# Nanobody substitutions against a FeoA-like protein

The surface this nanobody covers is mostly helix and adjoining loop, with aliphatic side chains set among lysines. It belongs to a ferrous iron transporter FeoA-like domain-containing protein from Anaerocolumna.

Target: MSLALAGIGETRVIVDFTGKDEIKRHLQDMGFVKGESVKLLSENESGLILLVKGVRVAINKGLASKIMVA

Starting nanobody: QVQLQESGGGLVQPGGSLRLSCAASGDVDDDFDFGWYRQAPGHQRELVAVKHDDGSAVYTESVKGRFTISRDNARKMVYLQMNSLKPEDTAVYYCNARYLDTSSPDIPQYDYWGQGTQVTVSS

Predicted structure:
Amino acid sequence: MSLALAGIGETRVIVDFTGKDEIKRHLQDMGFVKGESVKLLSENESGLILLVKGVRVAINKGLASKIMVA
Amino acid sequence: QVQLQESGGGLVQPGGSLRLSCAASGDVDDDFDFGWYRQAPGHQRELVAVKHDDGSAVYTESVKGRFTISRDNARKMVYLQMNSLKPEDTAVYYCNARYLDTSSPDIPQYDYWGQGTQVTVSS
């Protein structure tokens, strides 16, 4: 499923990415890699706050939608 | 800018089908994601389906296997084929065009919305 569909407080595992190579590269540089856990900490109009590798990361909803999780 | 016009909504019986259309105009191209969202009275607007710029599609769980999003880039059209409709699909459906600007290091998001089209499923 897309990370954009995850609920607040949920922890999911990254399984794939969608979109153009530039977007995938940017997400990987931010620490989003296959097999890594992500937790949705909060959501508002401007985006999501996630916990990844123990670090809080902010991304907009469009970027989050490109992250596929299970 | 980008302008979106939905059409194809209406009243349909449970089990029926509708095809929603969204005509895009303005500065829109293959780099946009297109989506359908819906909002029922008393509920927040929710994602129904997104067709990403790489051609992949994502669906909310309640519509998987029943709805299909497609796009025709030459005609700048986006479609939502809705089959096996249920009363809980009753909502105003909105077309969305979303651009992620990779020329900026922060990759800002830009959203454009249509005015919505009503879908009502009742016996």

Every structure and every effect on binding here comes from computation, not experiment. Numbering runs sequentially along each chain, without an antibody scheme. Each step makes substitutions in the parent, the best binder design so far.

## Step 1: D29T/R98W/Q109V

In the binder's CDR3, R98 rests on target G62, while Q109 touches target N60 and hydrogen-bonds to the backbone of K61 and G62. D29, in CDR1, has no stable contact. Swapping in these three residues is predicted to make a stronger binder, which becomes the parent.

W98 now lies against target K61, and V109 keeps N60 without the hydrogen bonds. Nonpolar packing may be the gain, though this step alone cannot assign credit.

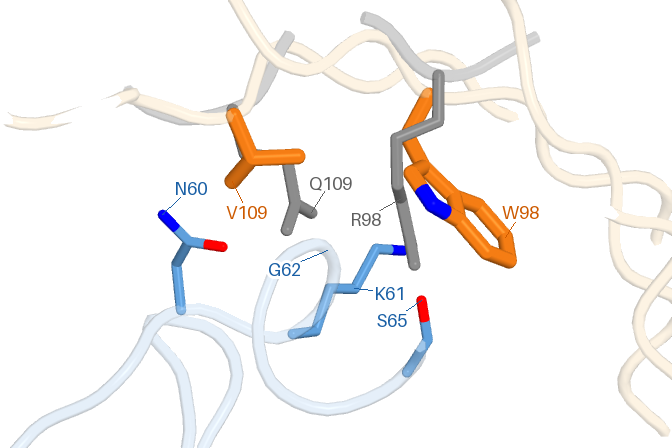
Q109V and R98W near target N60, K61, G62 and S65, with old side chains gray, new ones orange and target residues blue. Only one of the repeated predictions is pictured each time, with dashes for its possible hydrogen bonds; some don't hold up in repeat predictions, and the text doesn't count them.

## Step 2: P105L/P108V

Both prolines lie in CDR3: the backbone of P105 hydrogen-bonds to target H26, and P108 grazes target N60. The pair probably leaves the nanobody binding far less tightly, as modelled, and is dropped.

Neither new residue holds a contact, and binder I107 loses its backbone hydrogen bond to target N60. One or both prolines may brace the loop.

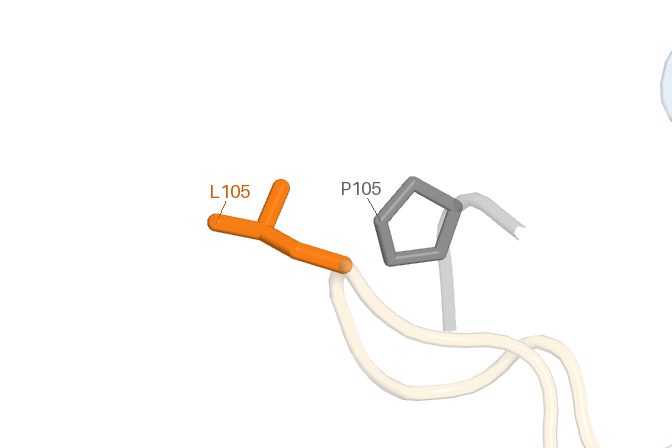
P105L, with the parent laid onto the new pose and no target residue near enough to draw.

## Step 3: N96Y/T102I

In CDR3, N96 hydrogen-bonds to target K61, and T102 lies against target E22 and I23. What these substitutions do to predicted binding is weaken it, so the parent stays.

I102 adds target K20 to its neighbors, but Y96 has no lasting partner. The lost hydrogen bond may outweigh the added packing.

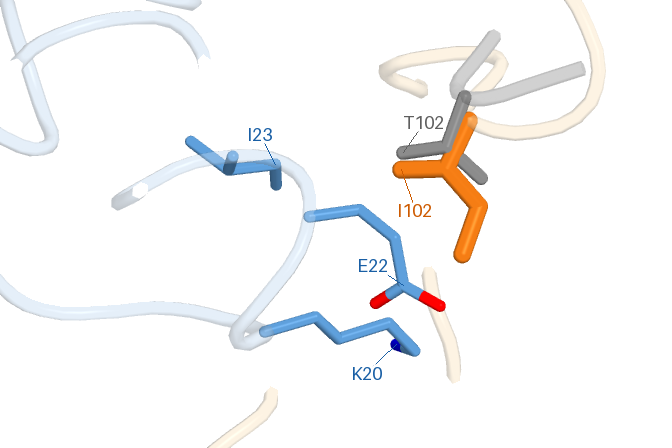
T102I beside target K20, E22 and I23.

## Step 4: Y59G/P105N/I107T

Y59, in CDR2, brushes target L5, and binder P105 bonds to target H26. Binder I107 nestles among target I23, H26 and L63, its backbone bonded to N60. Swapping in this trio is expected to give a much weaker binder, and it is discarded.

No reliable bound arrangement emerges, so contacts cannot explain the result. A smaller, polar residue at 107 and a looser backbone are plausible causes.

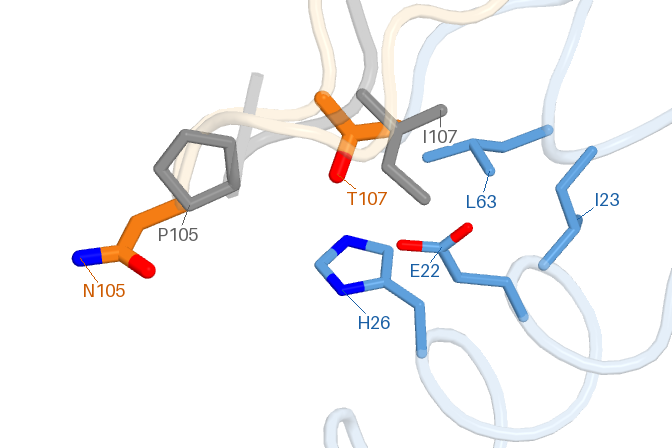
I107T and P105N with target E22, I23, H26 and L63.

## Step 5: D33R/D54Y/L100S

D33, in CDR1, forms a salt bridge with target K66, and D54, in CDR2, skims target T18 and G19. L100, in CDR3, sits against target I23, G62, L63 and K66. The likely result, by computation, is far looser binding, and the parent stands.

The variant cannot be placed with confidence. Arginine might repel K66, and serine would probably leave leucine's site underfilled.

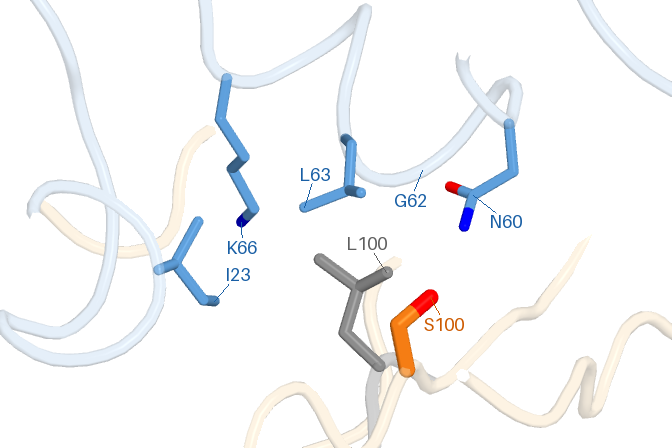
L100S laid onto the parent's pose, with target I23, N60, G62, L63 and K66.

## Step 6: I107V/V109L

Binder I107 spans target I23, H26 and L63, and binder V109 touches target N60. The computed effect on binding is to weaken it, and neither substitution is kept.

The nanobody shifts. V107 retains only target H26, L109 still meets N60, and binder L100 loses target G62 and L63. Even conservative changes in size appear to disturb how CDR3 seats.

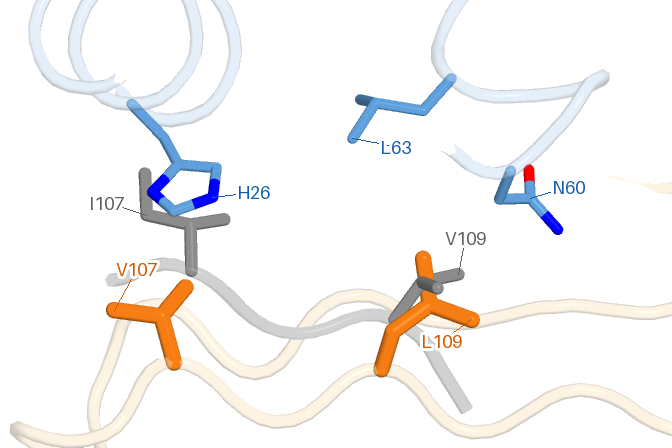
I107V and V109L near target H26, N60 and L63, with the parent laid onto the new pose.

## Step 7: D31F/L100K

D31, in CDR1, makes a salt bridge with target K20, while binder L100 occupies the site lined by target I23, G62, L63 and K66. Bringing in phenylalanine and lysine is predicted to make a far weaker binder, so the parent remains.

The bound position is uncertain. Removing an acid and adding a base plausibly suits this lysine-rich surface poorly.

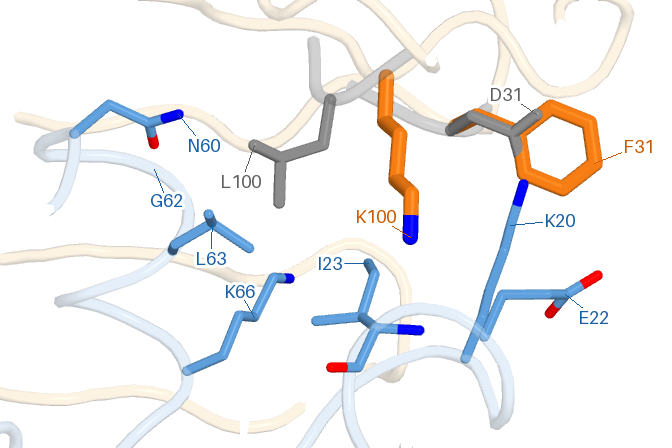
L100K and D31F laid onto the parent's pose, near target K20, I23, L63 and K66.

## Step 8: V58D

V58, in CDR2, contacts target S2 and L5. This substitution probably leaves the nanobody binding more tightly, according to the model, and is carried forward.

D58 lies against target M1 and S2. Binder V50 and T60 now cover target L5, and binder V109 gains target G62. Aspartate may suit the polar start of the target chain, while neighbors take over the leucine.

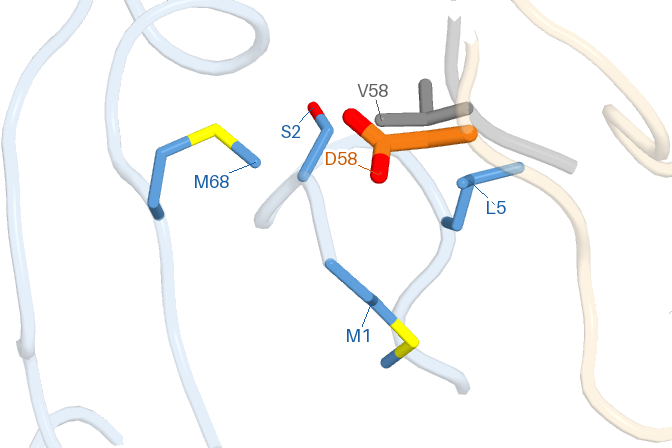
V58D with target M1, S2, L5 and M68.

## Step 9: V109Q

Binder V109 now rests on target N60 and G62. What restoring glutamine does to modelled binding is weaken it, so valine stays.

Q109 regains its hydrogen bonds to the backbone of target K61 and G62, and binder R45 forms a salt bridge with target E45. These gains do not explain the loss. Perhaps stripping water from the amide costs more than its bonds repay.

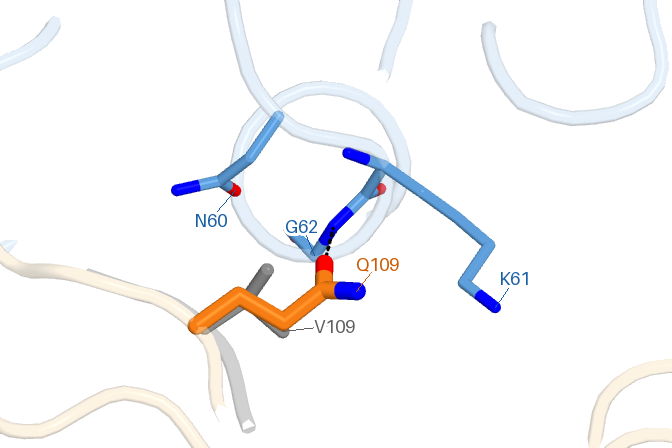
V109Q beside target N60, K61 and G62.

## Step 10: D58L/I107A/V109E

Binder D58 touches target M1 and S2, I107 covers target I23, H26 and L63, and V109 meets target N60 and G62. Swapping all three is expected to yield a much weaker binder, and the parent is retained.

The nanobody moves. L58 reaches target S2, L5 and S65, but binder L47 and V50 release L5. A107 keeps only target H26, and E109 makes just glancing contact. Packing seems to suffer in both regions.

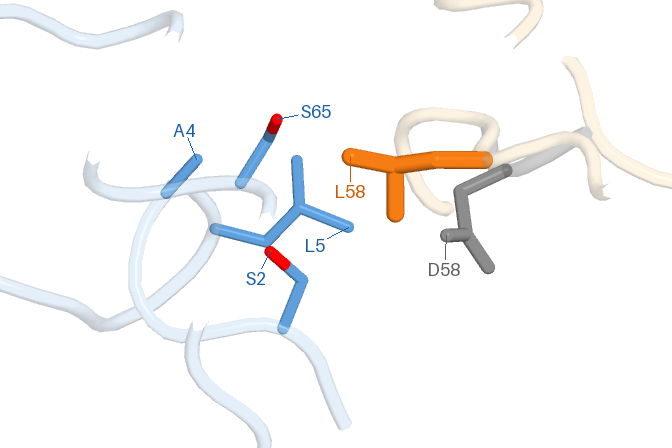
D58L near target S2, A4, L5 and S65, with the parent laid onto the new pose.

## Step 11: D58V/V109Q

Both positions revert to their starting residues, replacing D58 beside target M1 and S2, and V109 beside target N60 and G62. The pair probably leaves binding far looser, as computed, and is dropped.

V58 returns to target L5, which binder V50 and T60 lose, and Q109 again bonds to the target backbone. Each residue is disfavored alone in steps 8 and 9, so their costs appear to accumulate.

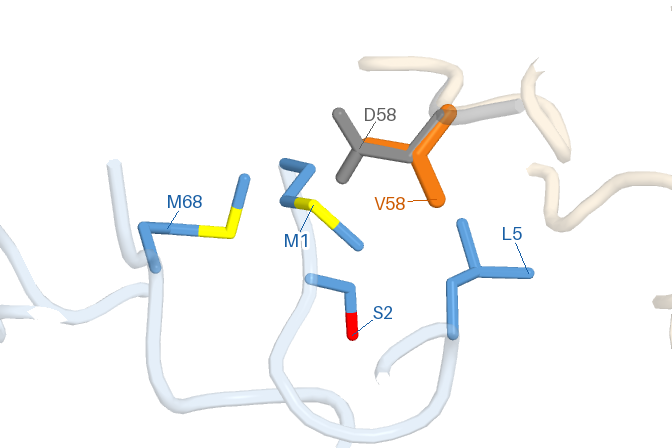
D58V with target M1, S2, L5 and M68.

## Step 12: D33T/D106E/P108I

Binder D33 pairs with target K66. In CDR3, D106 grazes target H26 and L63, and P108 grazes N60. What this trio does to predicted binding is reduce it, so the parent stays.

T33 offers K66 a hydrogen bond instead of a salt bridge, E106 and I108 hold no contact, and binder I107 loses its bond to target N60. Lost charge pairing or altered loop shape could be responsible.

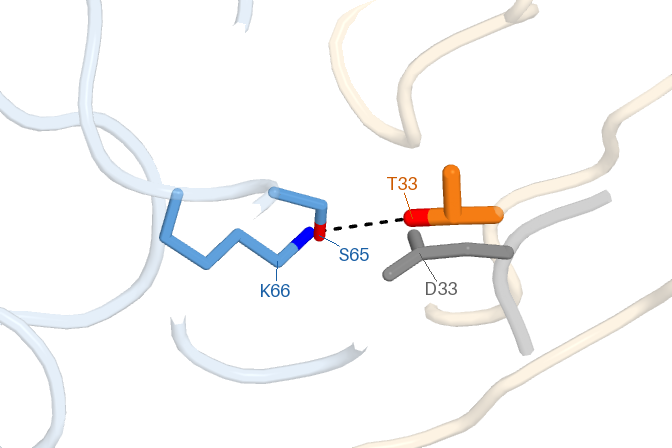
D33T beside target S65 and K66.

## Step 13: V50I/W98F/V109T

V50, in CDR2, leans on target L5. Binder W98 only brushes target G62 and S65 in this parent, and V109 covers target N60 and G62. Swapping in these residues gives a far weaker binder in the model, and none is kept.

I50 and binder T60 both lose target L5, while F98 meets target G62 and T109 hydrogen-bonds to N60. Uncovering L5 and making position 109 polar may both contribute.

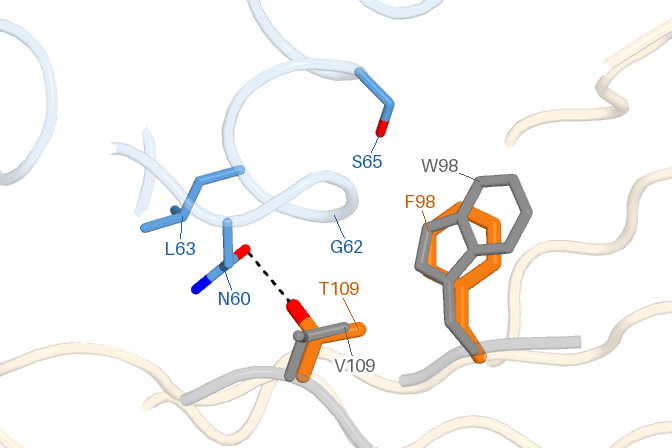
V109T and W98F with target N60, G62, L63 and S65.

## Step 14: V50P/L100R

Binder V50 touches target L5, and binder L100 sits among target I23, G62, L63 and K66. The pair is predicted to leave the nanobody binding much less tightly, and is discarded.

No dependable complex results. Proline could distort its strand, and arginine would bring charge to a largely nonpolar site beside a lysine.

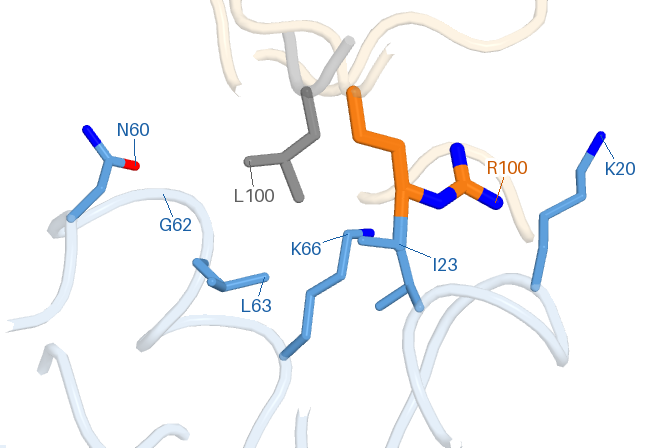
L100R with target K20, I23, N60, G62, L63 and K66.

## Step 15: D58L/V109Q

Binder D58 adjoins target M1 and S2, and binder V109 adjoins target N60 and G62. The expected effect on binding is to weaken it greatly, so the parent stands.

L58 contacts target S2 and L5, binder V50 and T60 lose L5, and Q109 bonds to the backbone of target G62. The loss exceeds that of V109Q alone, suggesting that leucine at 58, like valine, competes with its neighbors for L5.

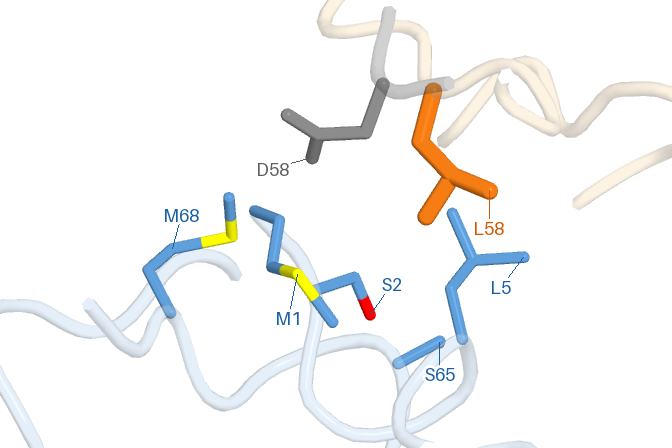
D58L with target M1, S2, L5, S65 and M68.

## Step 16: I107F

Binder I107 lies across target I23, H26 and L63, its backbone bonded to N60. Swapping in phenylalanine is predicted to give about as good a binder, and the parent keeps isoleucine.

F107 preserves those contacts and adds target E22, to which binder T102 now hydrogen-bonds. The site seems to accept extra bulk without rewarding it.

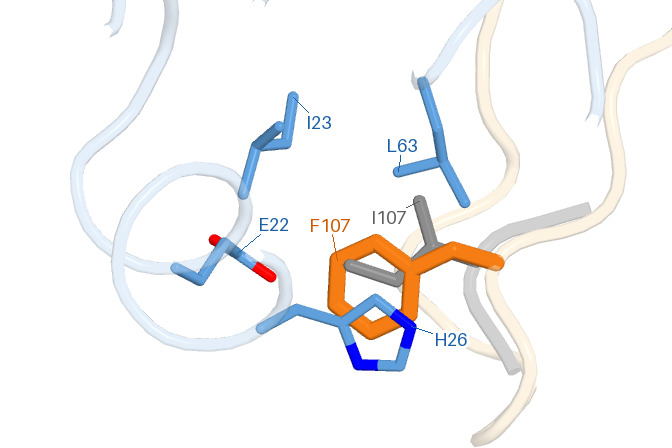
I107F against target E22, I23, H26 and L63.

## Step 17: D53N/Y99R

D53, in CDR2, forms a salt bridge with target K66, while Y99, in CDR3, has no persistent contact. The pair probably leaves the nanobody binding more tightly, as modelled, and is adopted.

N53 only skims K66, R99 finds no steady partner, and binder D31 loses its salt bridge with target K20. The contacts do not account for the gain, and neither substitution is tested alone.

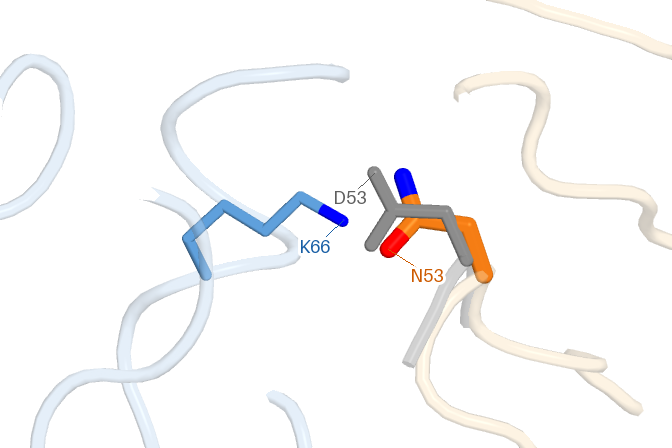
D53N beside target K66.

## The resulting design

The best design comes from step 17 and carries D29T/D53N/V58D/R98W/Y99R/Q109V. It is predicted to bind far better than the start, through a confidently modelled interface.

Final nanobody: QVQLQESGGGLVQPGGSLRLSCAASGDVTDDFDFGWYRQAPGHQRELVAVKHNDGSADYTESVKGRFTISRDNARKMVYLQMNSLKPEDTAVYYCNAWRLDTSSPDIPVYDYWGQGTQVTVSS

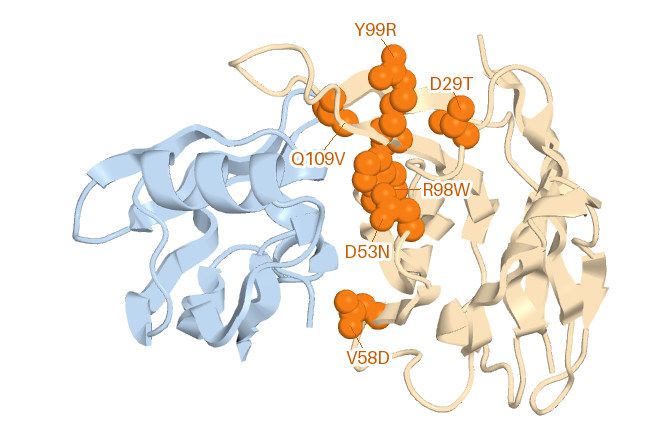
The final complex, with the target pale blue, the binder pale orange and side chains that differ from the start as orange spheres.

## What this target wants

The predictions favor a hydrophobic CDR3 center, with L100 and I107 covering target I23 and L63. Position 107 accepts isoleucine or phenylalanine. Designs with smaller residues there, polar or charged residues at 100, or replaced prolines at 105 or 108 all fare worse, though none of these changes is tested alone.

Single substitutions give the clearest preferences. Binder position 109 favors valine over glutamine against target N60 and G62, despite glutamine's hydrogen bonds. Position 58 favors aspartate near the target's N-terminus, leaving target L5 to binder L47, V50 and T60. Valine at 58, and probably leucine, is best avoided.

Around this center, the favored design pairs binder D33 with target K66, and binder N96, W98 and D111 with target K61. These contacts seem worth preserving, whereas the salt bridges of binder D31 and D53 appear dispensable.